# Reading a nanobody interface with acyl-CoA-binding protein

One lysine stands out on this acyl-CoA-binding protein from Comamonadaceae. It projects from a helix and forms hydrogen bonds with the backbone of three residues in the starting nanobody's CDR3 loop. Around it lie hydrophobic side chains, tyrosines and more lysines.

Target sequence: MSDLNTAFEAAKEAALNMSERPDNQTLLKLYGLYKQGAHGDNNEPKPGFTDFVASAKWNAWNQCKGMAQDDAKQQYIDMIQELL

Starting nanobody: EVQLQASGGGLVQAGGSLRLSCAASGRTNFILATAWFRQAPGKEREFVTAIDLIAGITSYTDSVKGRFTISRDNAKNTVYLEMNSLKPEDTAVYYCATQGLFEKGGVGSLEAYTYWGQGTQVTVSS

Predicted starting complex, target first:
């Protein structure tokens, strides 16, 4: 297991311990990078119009499309470290 | 771990009003939506209403539209449910629940919610 994967897995837990809530754009970017790192490109169907949270999450993941999984993992880790 | 405290239930006559509160504590930074569900005796838990913490968009099940209003106070990490024109059919235990950043599913689905309050009883007499 690479050091990157170990750090990626640990960073999710570290994020839960943040002292302040990041703004909504930051939260959604973290989600998108997490999904891109863990699963790769978003190939899921777009959620229905009435579910704003699901739509926002889908869109944040979709904005990462094409990013290599290891790049997304590193960006996720870096972003969490700056927020701590 | 998110802890949810639901309160404000009680006994009220038909046509009356109640205000429910759902206070959140613990690891609350990743909460993206709060919902109320209700469960009448012998029935399945059903969606009542939700508010998202991204844009403040609300949704309501058809039977409560125009009578119930969901709102939030971000400074207190608390979501409120104003219940007006109550009917005996509204009698149920009301549960609040939260959906976080990493949960899957839609706002109206039971499976979208990881953390649940203990519930508060609402009883509407005819």
């Amino acid at each position: 297991m690479s050091d990157l994967n170990t750090a990626f897995e640990a960073a999710k837990e570290a994020a839960l311990n943040m002292s302040e809530r990041p703004d909504n754009q930051t939260l959604l970017k973290l989600y998108g990078l997490y999904k891109q790192g863990a699963h790769g490109d978003n190939n899921e169907p777009k959620p229905g119009f009435t579910d704003f949270v699901a739509s926002a999450k889908w869109n944040a993941w979709n904005q990462c499309k094409g990013m290599a999984q290891d790049d997304a993992k590193q960006q996720y880790i870096d972003m969490i470290q700056e927020l701590l | 771990e998110v802890q949810l405290q639901a309160s404000g239930g009680g006994l009220v006559q038909a046509g009356g009003s109640l205000r429910l509160s759902c206070a959140a504590s613990g690891r609350t930074n990743f909460i993206l939506a709060t919902a109320w569900f209700r469960q009448a005796p012998g029935k399945e838990r059903e969606f009542v209403t939700a508010i998202d913490l991204i844009a403040g968009i609300t949704s309501y099940t058809d039977s409560v539209k125009g009578r119930f209003t969901i709102s939030r106070d971000n400074a207190k990490n608390t979501v409120y449910l104003e219940m007006n024109s109550l009917k005996p059919e509204d009698t149920a235990v009301y549960y609040c629940a939260t959906q976080g950043l990493f949960e899957k599913g839609g706002v109206g689905s039971l499976e979208a919610y990881t953390y649940w309050g203990q519930g508060t009883q609402v009883t509407v007499s005819s």

All structures and binding effects here are computed, and only experiments could confirm them. Numbering runs sequentially along each chain rather than following an antibody scheme. Every substitution is in the nanobody, and each mutant is made from, and compared with, the best design so far.

## 1. L32G and F102P

Leu32 in CDR1 rests against the target's Val53 and Lys57, while Phe102 in CDR3 lies against its Lys12 and Tyr34. Replacing both makes the nanobody far less likely to bind, by the model. No reliable complex emerges. Losing two large hydrophobic groups could explain this, as could the altered backbone flexibility that glycine and proline bring.

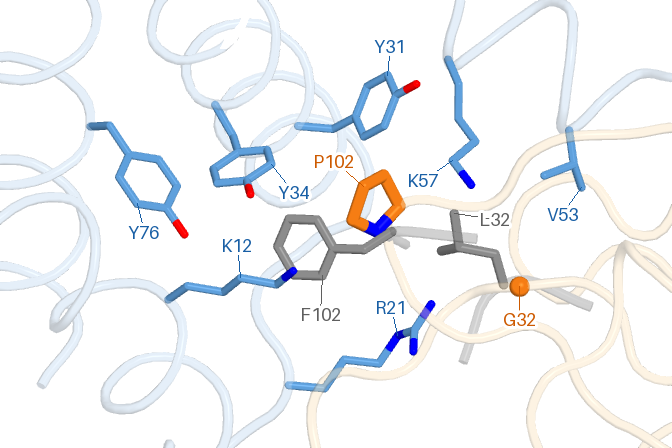
L32G and F102P laid onto the earlier design's pose near target Lys12, Tyr34, Val53 and Lys57, with old side chains gray, new ones orange and target residues blue. Throughout, dashed lines are the polar contacts of just the one model drawn; the discussion ignores those that don't recur across predictions.

## 2. L101Y

Leu101 in CDR3 nestles against target Leu27 and Tyr31, and its backbone bonds to Lys57. The tyrosine mutant is expected to be a weaker binder. It gains hydrogen bonds to the backbone of target Leu27, Leu30 and Tyr31, but loses the Lys57 bond, while nanobody Leu53 loses its bond to Asn24. The larger ring probably shifts the loop out of position.

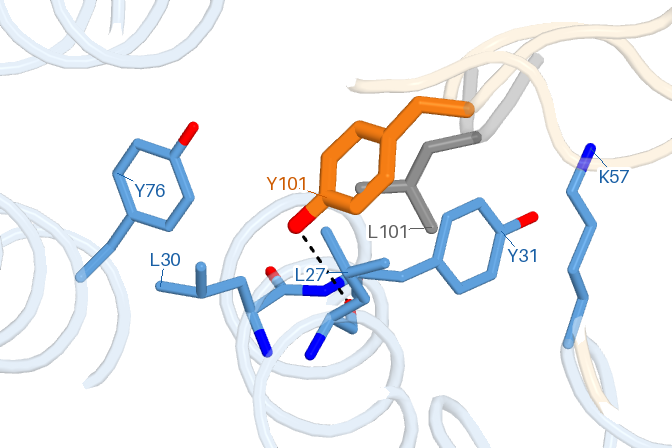
L101Y with target Leu27, Leu30, Tyr31 and Lys57.

## 3. V107Y

Val107 in CDR3 touches target Val53 and makes a backbone hydrogen bond to Asp51. With tyrosine here, predicted binding hardly changes, and the substitution is set aside. The ring keeps the Val53 contact but the hydrogen bond goes, suggesting room for bulk with little reward.

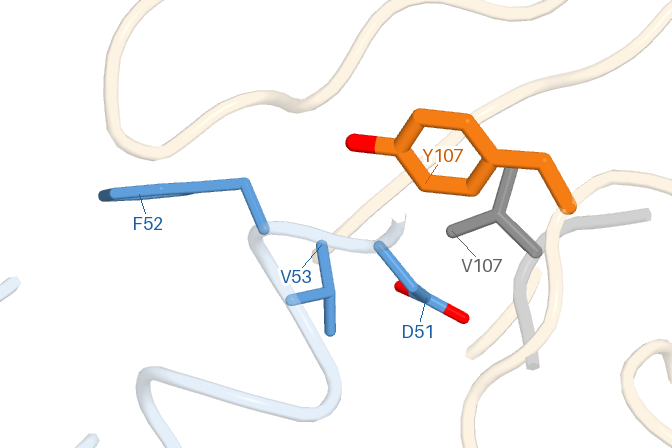
V107Y beside target Asp51, Phe52 and Val53.

## 4. I54A, L101Y, E103R and V107T

Ile54 in CDR2 contacts target Asn24, Leu28, Phe52 and Val53. Leu101 and Glu103 hold the target's Lys57 through their backbones, and Val107 meets its Asp51 and Val53. The model rates this mutant much less likely to bind and cannot place it reliably. L101Y is already unfavorable alone; alanine's small size and an arginine near lysines may add to the cost.

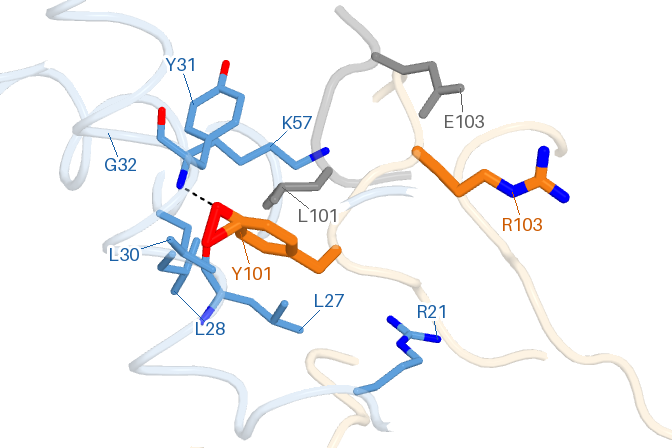
L101Y and E103R near target Leu27, Tyr31 and Lys57.

## 5. F30L and E103D

Phe30 in CDR1 covers target Ala15, Leu16, Met18 and Leu27, and Glu103 bonds to Lys57 through its backbone. Shortening both gives what is expected to be a stronger binder, now the best design so far. The new leucine touches only Ala15 and Leu16, the aspartate keeps the Lys57 bond, and a few contacts elsewhere disappear. The contacts do not explain the gain, and neither substitution can be credited alone.

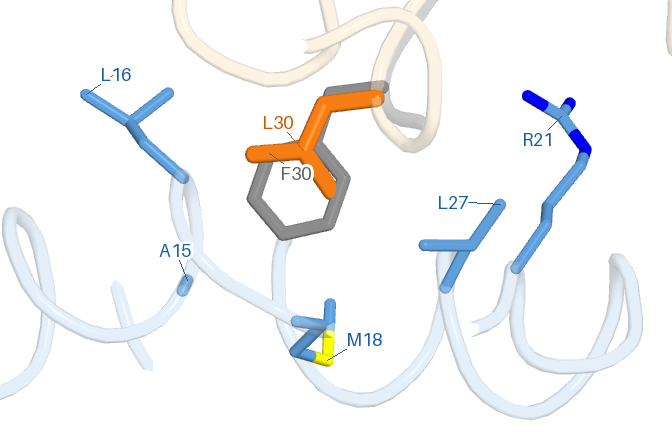
F30L with target Ala15, Leu16, Met18 and Leu27.

## 6. I31Q, S59P, L101S and G105S

Ile31 in CDR1 makes a backbone bond to target Arg21, and Leu101 sits against target Leu27 and Tyr31. Ser59 and Gly105 only graze the target's Thr50 and Asp51, respectively. A much weaker binder is expected, and no dependable pose forms. Serine's inability to fill the leucine's hydrophobic site is one plausible cause among four changes.

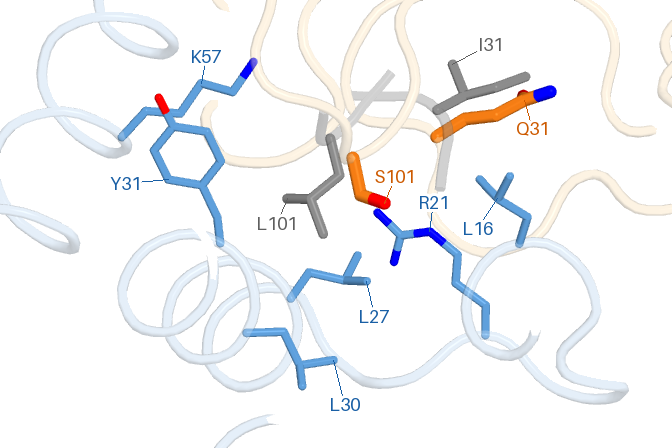
L101S and I31Q near target Arg21, Leu27, Tyr31 and Lys57.

## 7. L101D, F102L, G105P and G106D

Leu101 and Phe102 together cover the patch around target Leu27, Tyr31 and Tyr34, while both glycines brush its Asp51. By the model, binding becomes far less likely, and the complex's structure is uncertain. Placing a charge in a hydrophobic site is probably costly, and replacing two glycines may restrict the shape of CDR3.

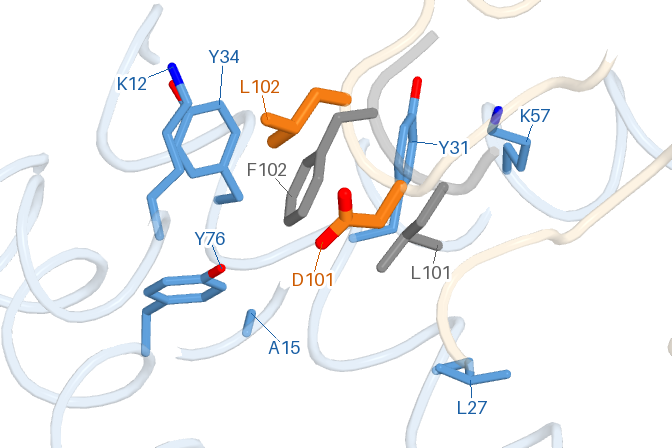
F102L and L101D near target Lys12, Leu27, Tyr31 and Tyr34.

## 8. K104D

Lys104 in CDR3 has no lasting contact with the target. Reversing its charge makes the nanobody far more likely to bind, by the model, and this becomes the best design so far. Asp104 forms a salt bridge with target Lys35 and a hydrogen bond with Tyr31. Nanobody Gln99 also gains a bond to Lys57, though Asn29 loses one to Arg21. The likely reason is that a carboxylate complements a positive patch that would repel lysine.

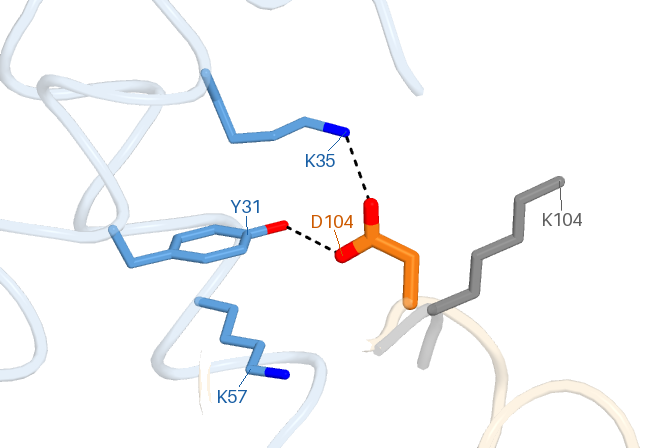
K104D with target Tyr31, Lys35 and Lys57.

## 9. I57R

Ile57 in CDR2 leans on target Phe52. Arginine leaves the nanobody about as likely to bind, by the model, so isoleucine stays. The Phe52 contact survives, presumably because arginine's long side chain can also lie against a ring.

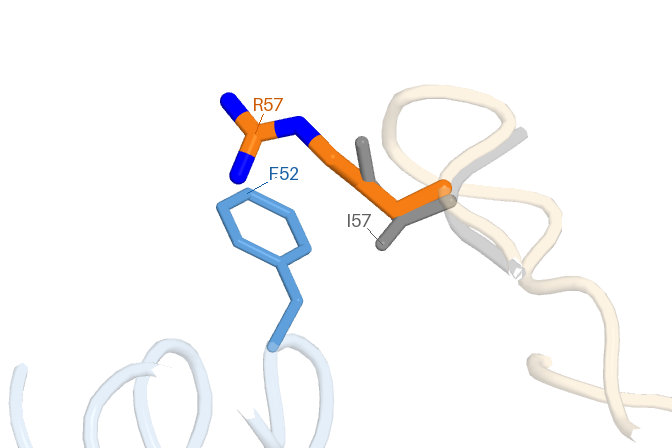
I57R beside target Phe52.

## 10. N29M and I54L

Asn29 in CDR1 hydrogen-bonds to the backbone of target Met18 and Ser19, and Ile54 touches target Asn24 and Phe52. Predicted binding is much the same, and neither substitution is kept. Methionine trades those bonds for packing against Met18 and retains a backbone bond to Arg21, while leucine adds contact with Val53. Gains and losses may balance.

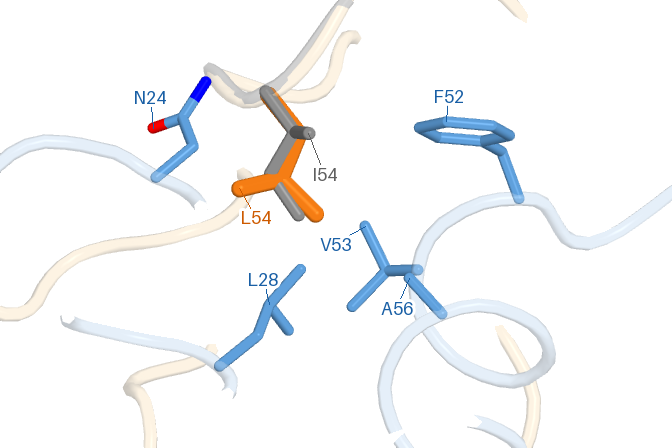
I54L with target Asn24, Leu28, Phe52 and Val53.

## 11. I31R and D52N

Ile31 bonds through its backbone to target Arg21, and Asp52 in CDR2 touches target Val53. This pair is expected to yield a weaker binder. Both contacts persist, but nanobody Gln99 loses its bond to Lys57 as Asn29 regains one to Arg21. Each substitution makes the nanobody more positive, which may suit this basic site poorly.

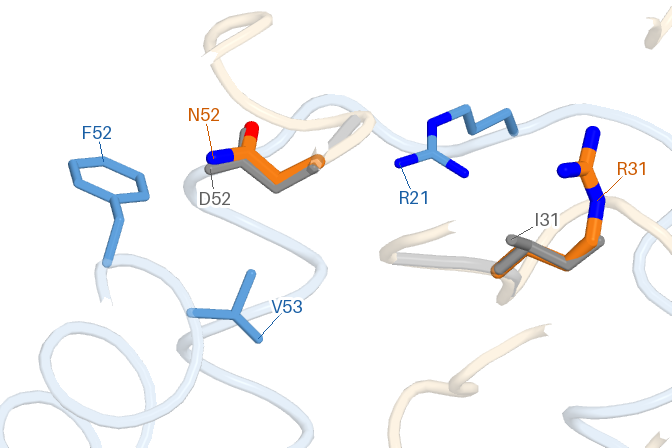
D52N and I31R near target Arg21, Phe52 and Val53.

## 12. I54F, I57R, F102Y and V107Y

In CDR2, Ile54 touches target Asn24 and Phe52, and Ile57 shares Phe52. In CDR3, Phe102 meets target Lys12, Ala15, Tyr34 and Tyr76, and Val107 meets Asp51. The model finds this mutant more likely to bind, so all four substitutions enter the best design so far.

Phe54 spans target Asn24, Leu28 and Ala56, and Tyr102 adds a hydrogen bond to Tyr76. Arg57 keeps the Phe52 contact, and Tyr107 reaches Val53. Since I57R and V107Y make little difference alone in earlier designs, the other two are tempting explanations, but neither is tested separately.

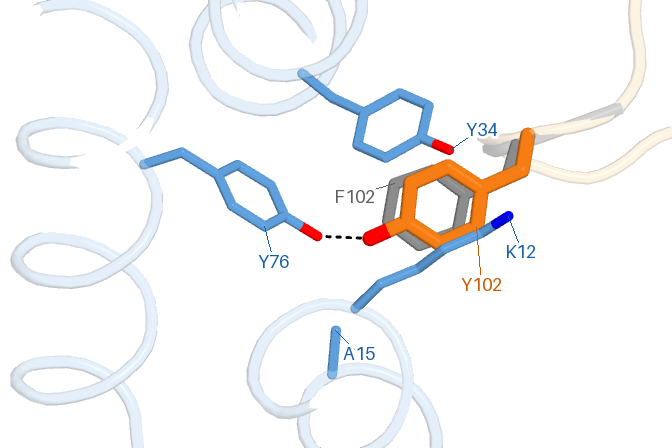
F102Y with target Lys12, Ala15, Tyr34 and Tyr76.

## 13. L101N and Y107S

Leu101 still contacts target Leu27, Tyr31 and Lys57, while Tyr107 lies over its Asp51 and Val53. With two small polar replacements, the nanobody is expected to be a much weaker binder. Asn101 retains only the Tyr31 contact, and Ser107 exchanges packing for another hydrogen bond to Asp51. That bond probably cannot repay the lost hydrophobic cover and Lys57 bond.

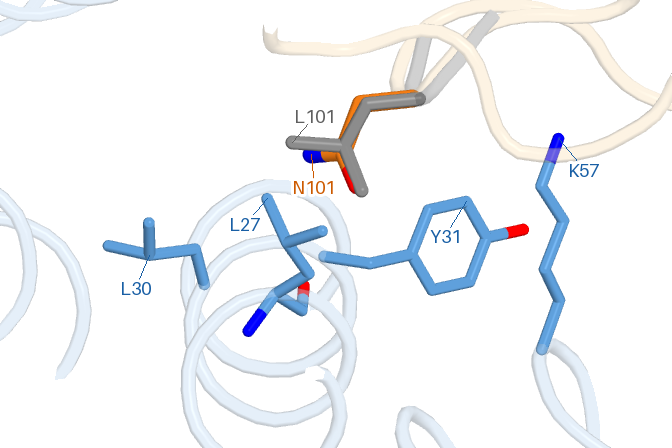
L101N with target Leu27, Leu30, Tyr31 and Lys57.

## 14. A33E

Ala33 in CDR1 makes only glancing contact with target Val53. Glutamate leaves the nanobody far less likely to bind, by the model. It presses against Val53 and brings its charge close to target Asp51, while nanobody Tyr107 loses touch with Val53. Repulsion and crowding are likely causes, so the value of an acid depends on its neighbors.

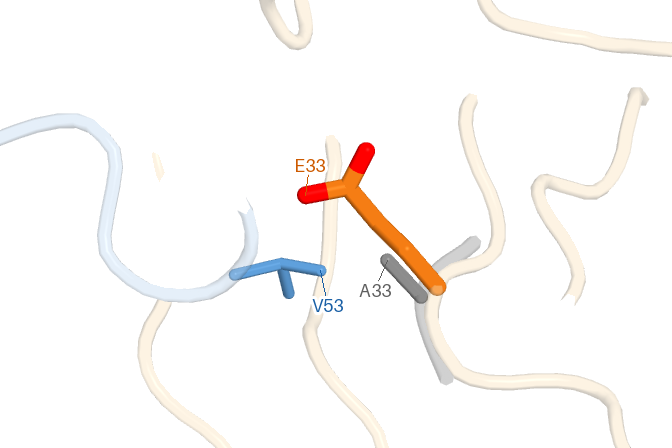
A33E beside target Val53.

## 15. N29T, T58W, S59N and G105S

Asn29 bonds to the backbone of target Met18 and Arg21. Thr58 and Ser59 in CDR2 skim the target near Phe52, and Gly105 skims its Ala54. The result is expected to be a far weaker binder. Thr29 loses one bond to Arg21, Asn59 gains one to target Thr50, and Trp58 and Ser105 find no stable partner. These modest changes do not account for so large a drop.

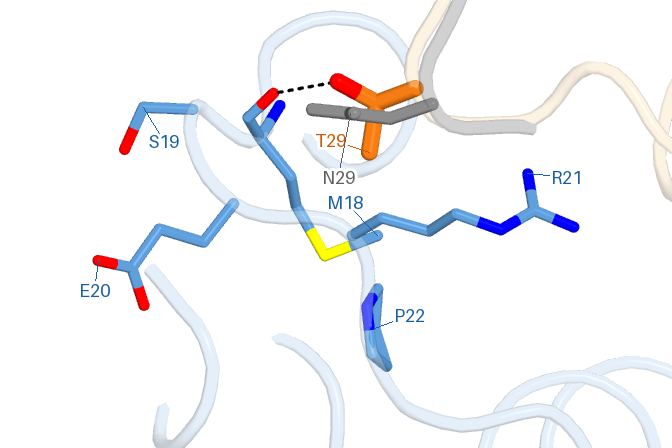
N29T beside the target loop from Met18 to Pro22.

## 16. L110P

Leu110 in CDR3 has no regular partner on the target. Proline makes no appreciable difference to predicted binding and is not kept. It too stays clear of the target, which probably explains the tolerance.

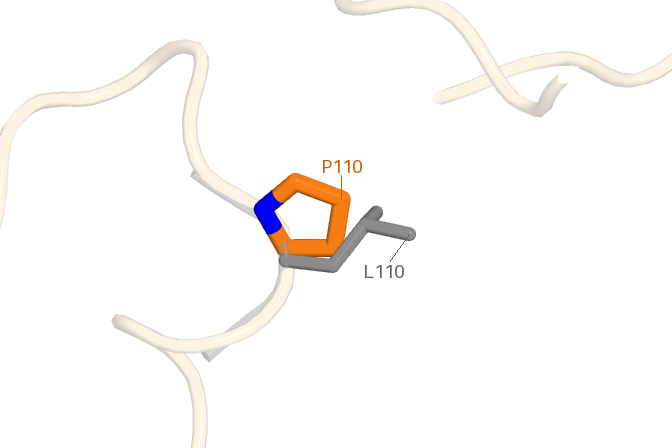
L110P, with no target residue close enough to draw.

## What this target wants from a binder

The best design overall is mutant 12, carrying F30L, I54F, I57R, F102Y, E103D, K104D and V107Y. By the model, it is far more likely to bind than the starting nanobody, and its interface is confidently predicted.

Final nanobody: EVQLQASGGGLVQAGGSLRLSCAASGRTNLILATAWFRQAPGKEREFVTAIDLFAGRTSYTDSVKGRFTISRDNAKNTVYLEMNSLKPEDTAVYYCATQGLYDDGGYGSLEAYTYWGQGTQVTVSS

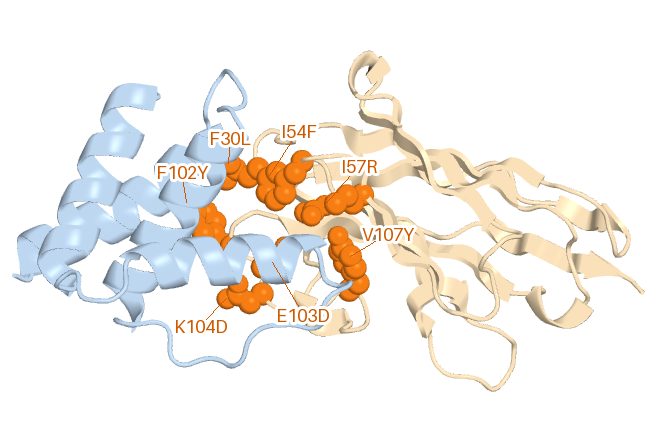
The final complex, with the target pale blue, the nanobody pale orange and side chains that differ from the start as orange spheres.

The predictions favor an interface centered on CDR3. Leucine at 101 fits against target Leu27 and Tyr31, and every mutant replacing it fares worse. An aromatic ring at 102 covers target Lys12 and Tyr34, and the backbones of 100, 101 and 103 hold target Lys57. Aspartate at 104, facing target Lys35 and Tyr31, gives the clearest gain from a single substitution.

Around this core, the favored design has hydrophobic side chains at 30, 32 and 54, with Asn29 and the backbone of 31 bonding to the target's Met18 to Arg21 loop. Position 57 accepts isoleucine or arginine, and 107 accepts valine or tyrosine. The predictions argue against polar or bulkier residues at 101, lysine at 104 and an acid at 33 near target Asp51. More tentatively, they discourage added positive charge at 31 and 52 and replacing the CDR3 glycines at 105 and 106.